# Side-chain replacements in a minibinder against a DUF2783 protein

The target, a DUF2783 domain-containing protein from Betaproteobacteria: MPLILDPNFHDPNRKAQHDYDCGDEFFEMLCEAHRDLSDEQAAAFDARLILVLANHVGDLSLLREAMRVASEAAR

The starting design, a 77-residue minibinder: SSEEDKKEARSLKRNIKLLPIWRGFQYEQAEDAYKRSSSEEERERLKNRMKEVVEKFIKENAELEKKLAEVKERMAQ

Computed backbone of the complex, before any changes:
């Protein structure tokens, strides 16, 4: 399967699927997780979250493409 | 109180940095879909989505900056 770059969030407990609002909920969870963390702790948290998510994706060709996309946005 | 203000300021500063990254990602998704679309109806919907994302960003960023300014003002007293 190619890397999905279109909106792909959903909450199985909600009536609507593939809703843009689901992505905003993830962003809110991330901000909340950072709330009480120092900058060093937040960096460690982000690194662990990336590893947890990358392990779930599992496909190195997809992860290489994700790295490319993230690198282009950081510029 | 002063320690709680420092913690809030740190959180607000981090959120101000993260928000443009998140909204930028959403904007790029709509923009890329717009470039791929040949449907005039879908292109119009995607243009409206891009406008919505920008409007959300402007409003949210202004709110964060206002809150940070208020915290900084309290800490200066």
């Amino acid at each position: 399967m190619p890397l999905i770059l279109d909106p792909n969030f959903h909450d199985p407990n909600r009536k609507a699927q593939h809703d843009y609002d689901c992505g905003d909920e993830f962003f809110e969870m991330l901000c909340e997780a950072h709330r009480d963390l120092s900058d060093e702790q937040a960096a460690a948290f982000d690194a662990r979250l990336i590893l947890v998510l990358a392990n779930h994706v599992g496909d190195l060709s997809l992860l290489r493409e994700a790295m490319r996309v993230a690198s282009e946005a950081a510029r | 109180s002063s320690e709680e203000d420092k913690k809030e300021a740190r959180s607000l500063k981090r959120n101000i940095k993260l928000l443009p990254i998140w909204r930028g990602f959403q904007y790029e998704q709509a923009e890329d879909a717009y470039k791929r679309s040949s449907s005039e109806e879908e292109r119009e919907r995607l243009k409206n989505r891009m406008k919505e994302v920008v409007e959300k960003f402007i409003k949210e960023n202004a709110e964060l900056e206002k809150k940070l300014a208020e915290v900084k003002e309290r800490m200066a007293q």

The target site ran from a loop containing L5, D6, P7 and F9, across a helical surface bearing D24, F27, C31 and H34, to L37, S38 and D39. The binder met it mainly through its first helix.

All structures and outcomes were computed rather than measured, with each change judged from a predicted interface. Every trial made replacements in the parent, the best binder up to that point.

## The central helical surface and its flanks

Trial 1 combined N15→Y and R23→K, and predicted affinity was lower. In the parent's first helix, N15 lay against target C31, and R23 formed a salt bridge with target D24. The variant could not be placed reliably, so its contacts offered no explanation.

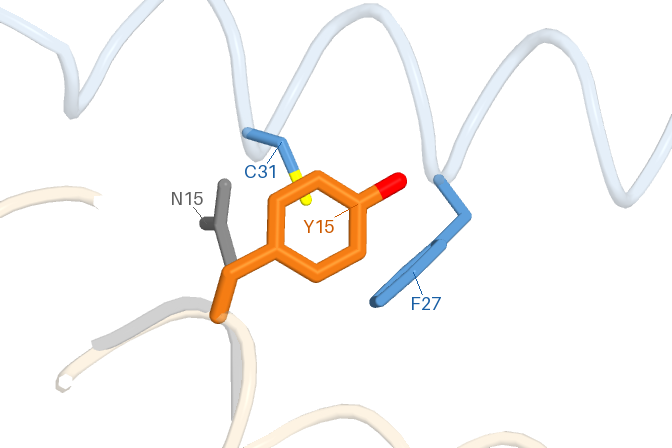
N15→Y overlaid on the parent's pose near target F27 and C31, with the old side chain gray, the new one orange and target residues blue. Each close-up shows one of several predicted models, with close polar atoms joined by dashes; the discussion ignores those that don't recur across predictions.

Trial 2, N15→L with Q29→R, gave a poorer predicted binder. Binder Q29 had hydrogen-bonded to the backbone of target L5 and rested against target P7. Arginine may have been too bulky beside this loop, but the variant's position was uncertain and neither replacement was tested alone.

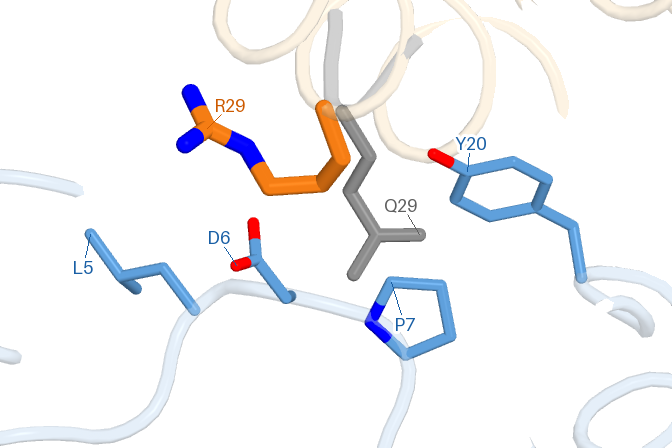
Q29→R beside target L5, D6, P7 and Y20.

In trial 3, L19→F and R23→D were disfavored by the calculation. Binder L19 had contacted target F27. Aspartate at position 23 would face target D24 with a like charge, a plausible penalty, although no dependable pose emerged to support it.

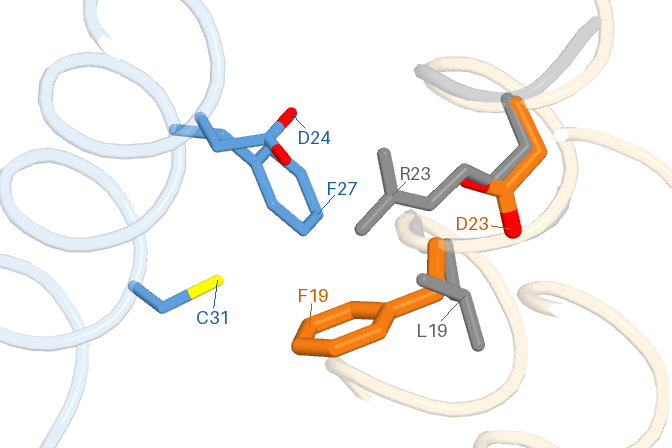
L19→F and R23→D overlaid on the parent's pose, with target D24, F27 and C31.

Trial 4 introduced S11→Y and L19→Y, and predicted affinity was higher. Binder S11 had only grazed target R35, whereas Y11 lay against it and hydrogen-bonded to it. Binder Y19 kept the contact with target F27 and also reached target C31. The larger aromatic side chains probably covered more surface, though their shares could not be separated. Both were carried forward.

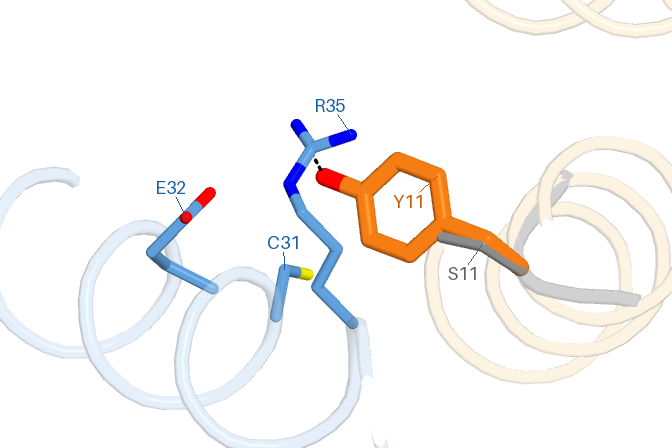
S11→Y near target C31, E32 and R35.

With R14→K and R23→Y, trial 5 produced a far poorer predicted binder. Binder R14 had hydrogen-bonded to the backbone of target H34 and L37, contacted target H34 and A42, and paired with target D39. Lysine keeps the charge but lacks arginine's broad fan of hydrogen-bond donors, while tyrosine cannot form a salt bridge with target D24. Either loss could have mattered, and the variant had no reliable placement.

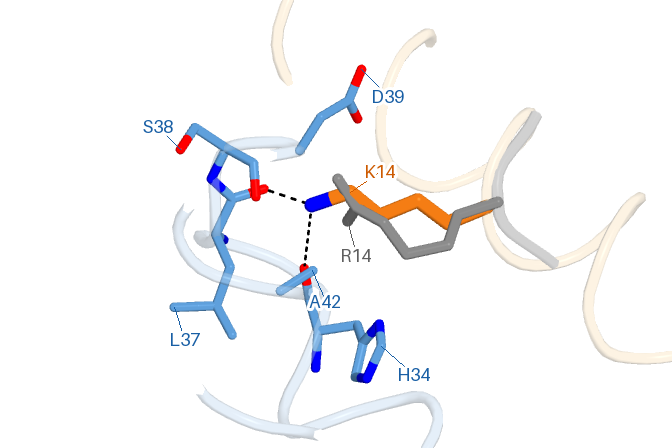
R14→K among target H34, L37, S38, D39 and A42.

## The aspartates D6 and D24, and the L37 loop

Trial 6, L18→M with D32→H, was favored by the calculation. Flexible M18 retained leucine's contact with target F27 and added target L30. Binder D32 had lacked a stable partner, but H32 rested on target L5 and hydrogen-bonded to target D6. Binder Q29 shifted its hydrogen bond to the backbone of target D6, and the backbone of binder A33 bonded to that aspartate too. Removing a nearby negative charge may have helped. Both replacements entered the parent.

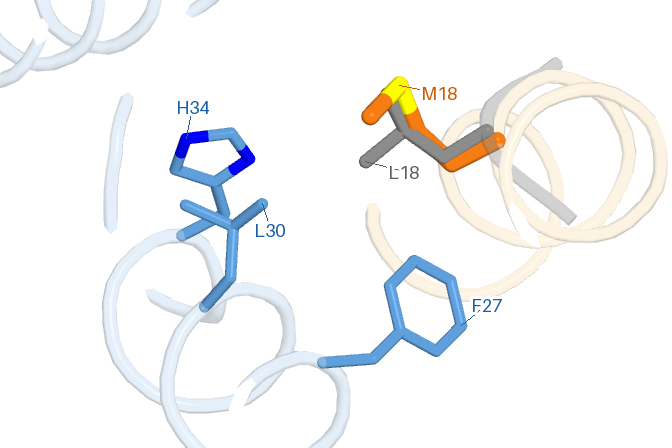
L18→M beside target F27, L30 and H34.

Trial 7 paired R23→Q with E52→D and lowered predicted affinity. Neutral glutamine lost the salt bridge to target D24, while position 52, in the binder's second helix, had no lasting contact before or after. The lost bridge was the likelier cause, and a new contact between binder W22 and target F26 apparently did not compensate.

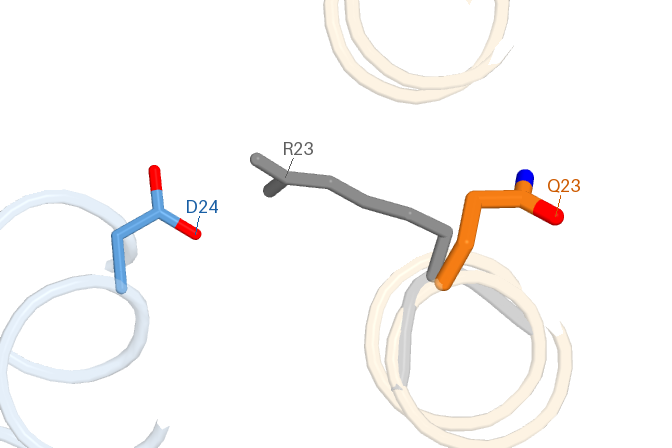
R23→Q opposite target D24.

H32→T and R45→K, in trial 8, left predicted affinity about the same. Threonine gave up histidine's contacts with target L5 and D6, and K45, in the second helix, lost a faint contact with target H18. Binder A33 also released target D6, while binder Q29 returned to the backbone of target L5. The loop seemed to accept either arrangement, suggesting that histidine was not essential. The parent was retained.

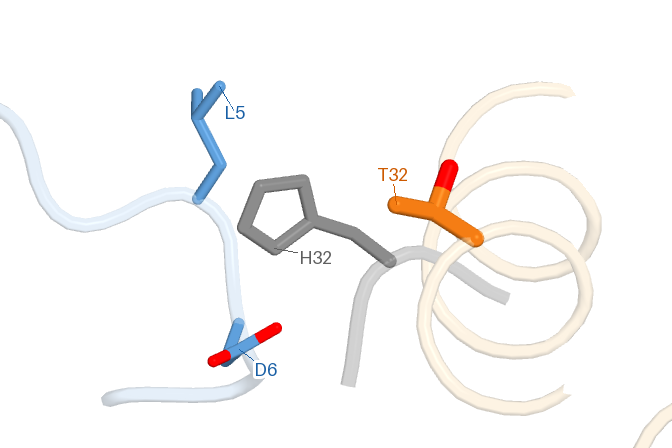
H32→T near target L5 and D6.

The calculation's response to R10→A with R23→M in trial 9 was a much lower predicted affinity. Binder R10 had hydrogen-bonded to the backbone of target L37 and touched target S38. Neither new side chain held a steady contact, so polar links vanished at separate parts of the site, including the bridge to target D24.

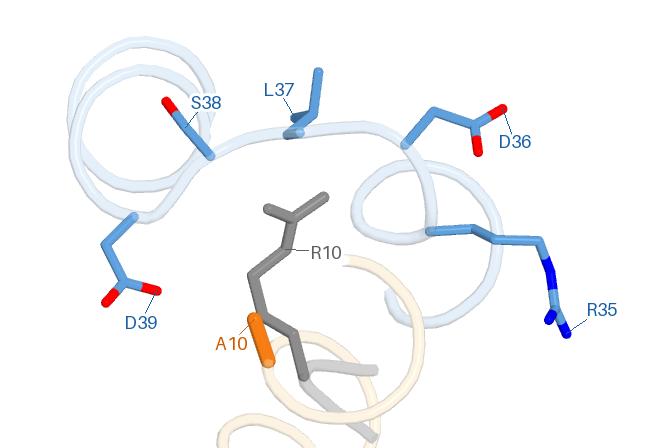
R10→A alongside target R35, D36, L37, S38 and D39.

Trial 10 made Q29→G alone and yielded a better predicted binder. Glutamine had bonded to the backbone of target D6 and pressed against target D6 and P7, whereas glycine merely brushed the loop. The contacts did not explain the gain, and glycine usually destabilizes helices. Perhaps losing the side chain relieved crowding. G29 was kept.

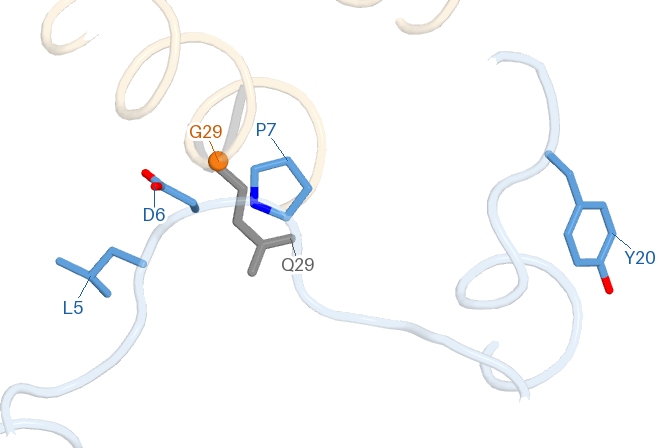
Q29→G beside target L5, D6, P7 and Y20.

## The surface around H34 and F27

In trial 11, Y11→W and V53→L raised predicted affinity. Binder Y11 had by then lain against target C31 and R35. Tryptophan kept those contacts, reached target H34 and hydrogen-bonded to the backbone of target C31, a role suited to its broad ring and NH donor. In the binder's second helix, position 53 remained without a steady partner, R49 gained a salt bridge to target D21, and K56 lost its bridge to target D24. Tryptophan was the likelier contributor but was not isolated, and both replacements were adopted.

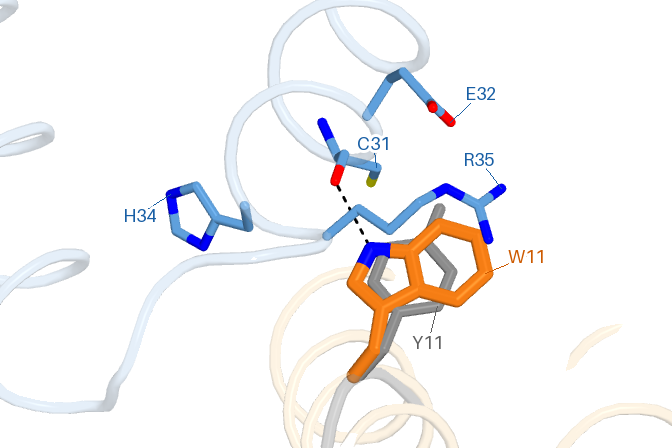
Y11→W with target C31, E32, H34 and R35.

Trial 12, R14→K plus W22→M, was strongly disfavored by the calculation. Of arginine's network, lysine preserved only the hydrogen bond to the backbone of target L37. Binder W22 had covered target F9, G23, D24 and F27 and hydrogen-bonded to that aspartate, but methionine reached only target F27. Binder W11 lost contacts too. Conserving charge or hydrophobicity was apparently insufficient when shape and hydrogen bonding changed.

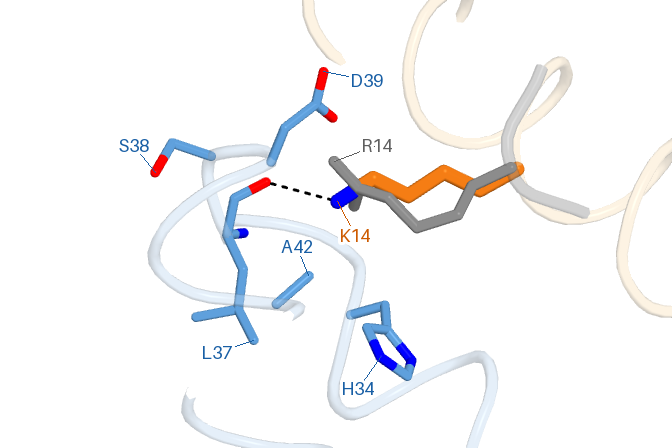
R14→K near target H34, L37, S38, D39 and A42.

## Charged edges and the hydrophobic middle

Trial 13 brought in N15→V and A33→R, giving a better predicted binder. Nonpolar valine settled against target C31, which asparagine only skimmed in this parent. Binder R33 kept alanine's backbone hydrogen bond to target D6 and added a salt bridge to it. Elsewhere, binder E8 paired with target R35. Both replacements looked chemically suited to their neighbors, and both passed into the parent.

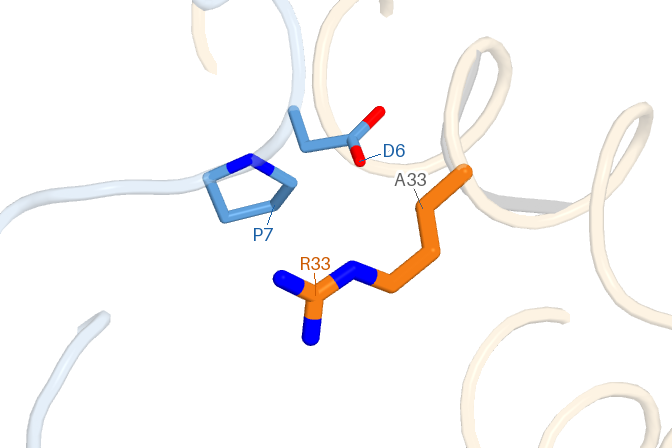
A33→R beside target D6 and P7.

After W22→G and R45→I in trial 14, predicted affinity was lower. Glycine reduced tryptophan's broad footprint to a glancing contact with target F27. Binder I45 and L46 met target Y20, and binder R23 and R49 gained salt bridges to target E28 and D24, respectively. These additions seemingly could not make up for the missing ring.

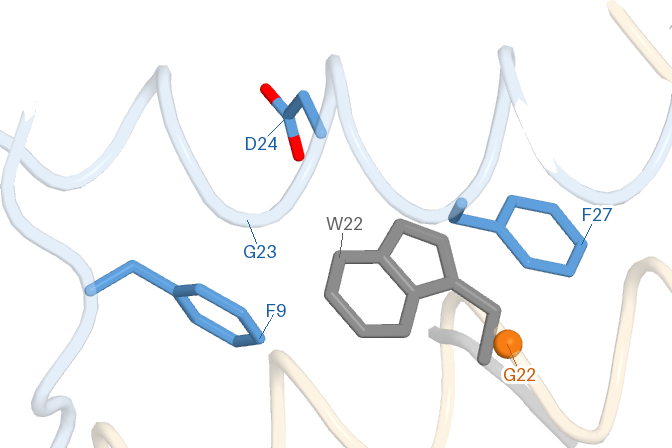
W22→G with target F9, G23, D24 and F27.

Trial 15 combined R10→V and R23→K, with essentially no change in predicted affinity. Binder R10 was now only loosely touching target L37, S38 and D39, so valine had little to lose. Binder K23 maintained the salt bridge to target D24, suggesting that positive charge was what mattered there. This also cast suspicion on N15→Y in trial 1, although that parent differed. Neither replacement was kept.

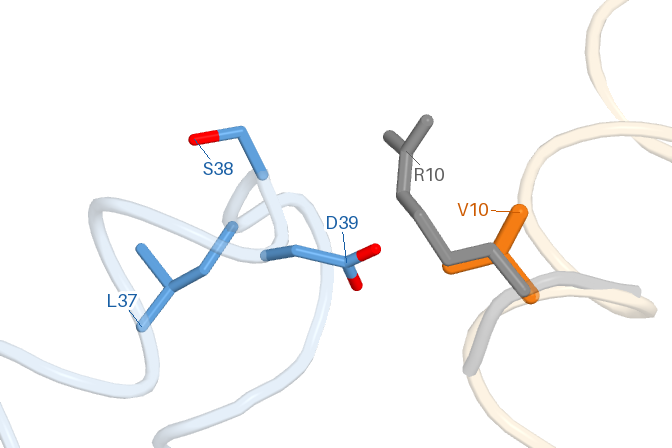
R10→V near target L37, S38 and D39.

W11→R and R14→L made trial 16 a far poorer predicted binder. Binder R11 scarcely reached target R35, which shared its charge, and binder E8 lost its bridge to that residue. Binder L14 still touched target H34, but its nonpolar side chain could neither donate hydrogen bonds nor pair with target D39.

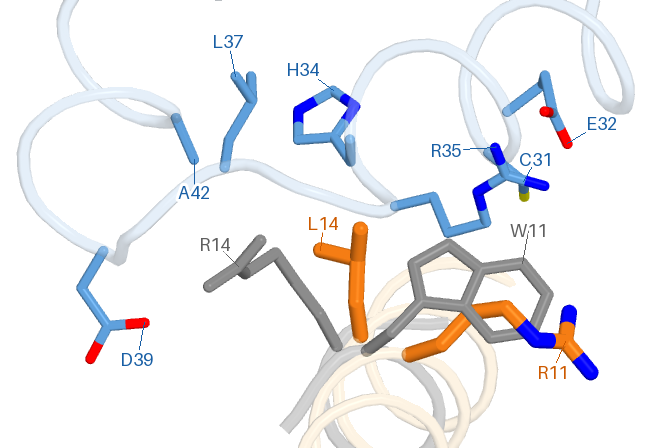
R14→L and W11→R among target C31, E32, H34, R35, L37, D39 and A42.

Trial 17 tested R33→D alone, and predicted affinity was much lower. The salt bridge gave way to a negative charge close to target D6, and binder H32 lost its hold on target L5 and D6. Repulsion probably disturbed the neighboring loop contacts as well.

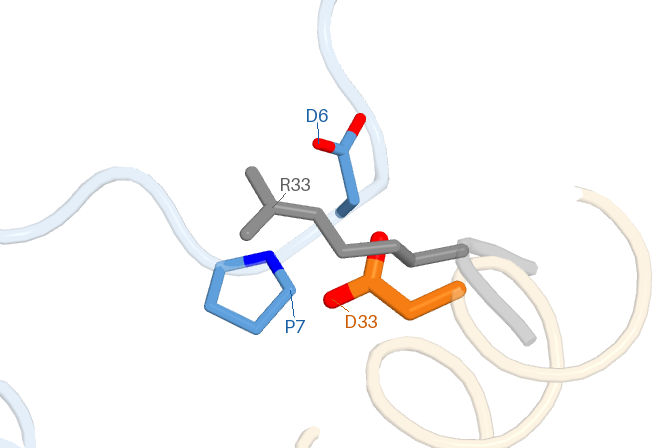
R33→D beside target D6 and P7.

## The whole interface

The best design came from trial 13 and was a far better predicted binder than the start, with a confidently modelled interface. It carried S11→W, N15→V, L18→M, L19→Y, Q29→G, D32→H, A33→R and V53→L.

Its sequence: SSEEDKKEARWLKRVIKMYPIWRGFQYEGAEHRYKRSSSEEERERLKNRMKELVEKFIKENAELEKKLAEVKERMAQ

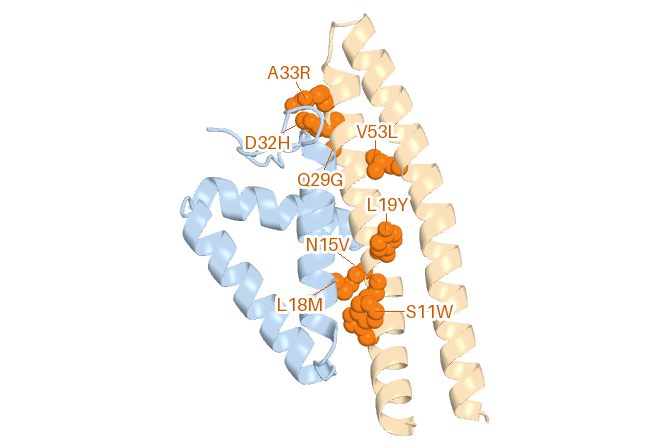
The final complex, with the target pale blue, the binder pale orange and side chains that differ from the start as orange spheres.

The predictions favored a binder helix that covered target F27, C31 and H34 with aromatic and nonpolar side chains: tryptophan at 11 and 22, supported by V15, M18 and Y19. They also favored positive charges facing the target's aspartates: arginine at 14 for target D39 and the nearby backbone, arginine or lysine at 23 for target D24, and arginine at 33 for target D6. Glycine was preferred to glutamine at binder position 29, while positions 10 and 32 each tolerated a replacement.

The clearest thing to avoid was a negative charge at binder position 33. Variants that gave up R14, W22 or the positive charge at 23 were also consistently disfavored, although that evidence came from paired replacements.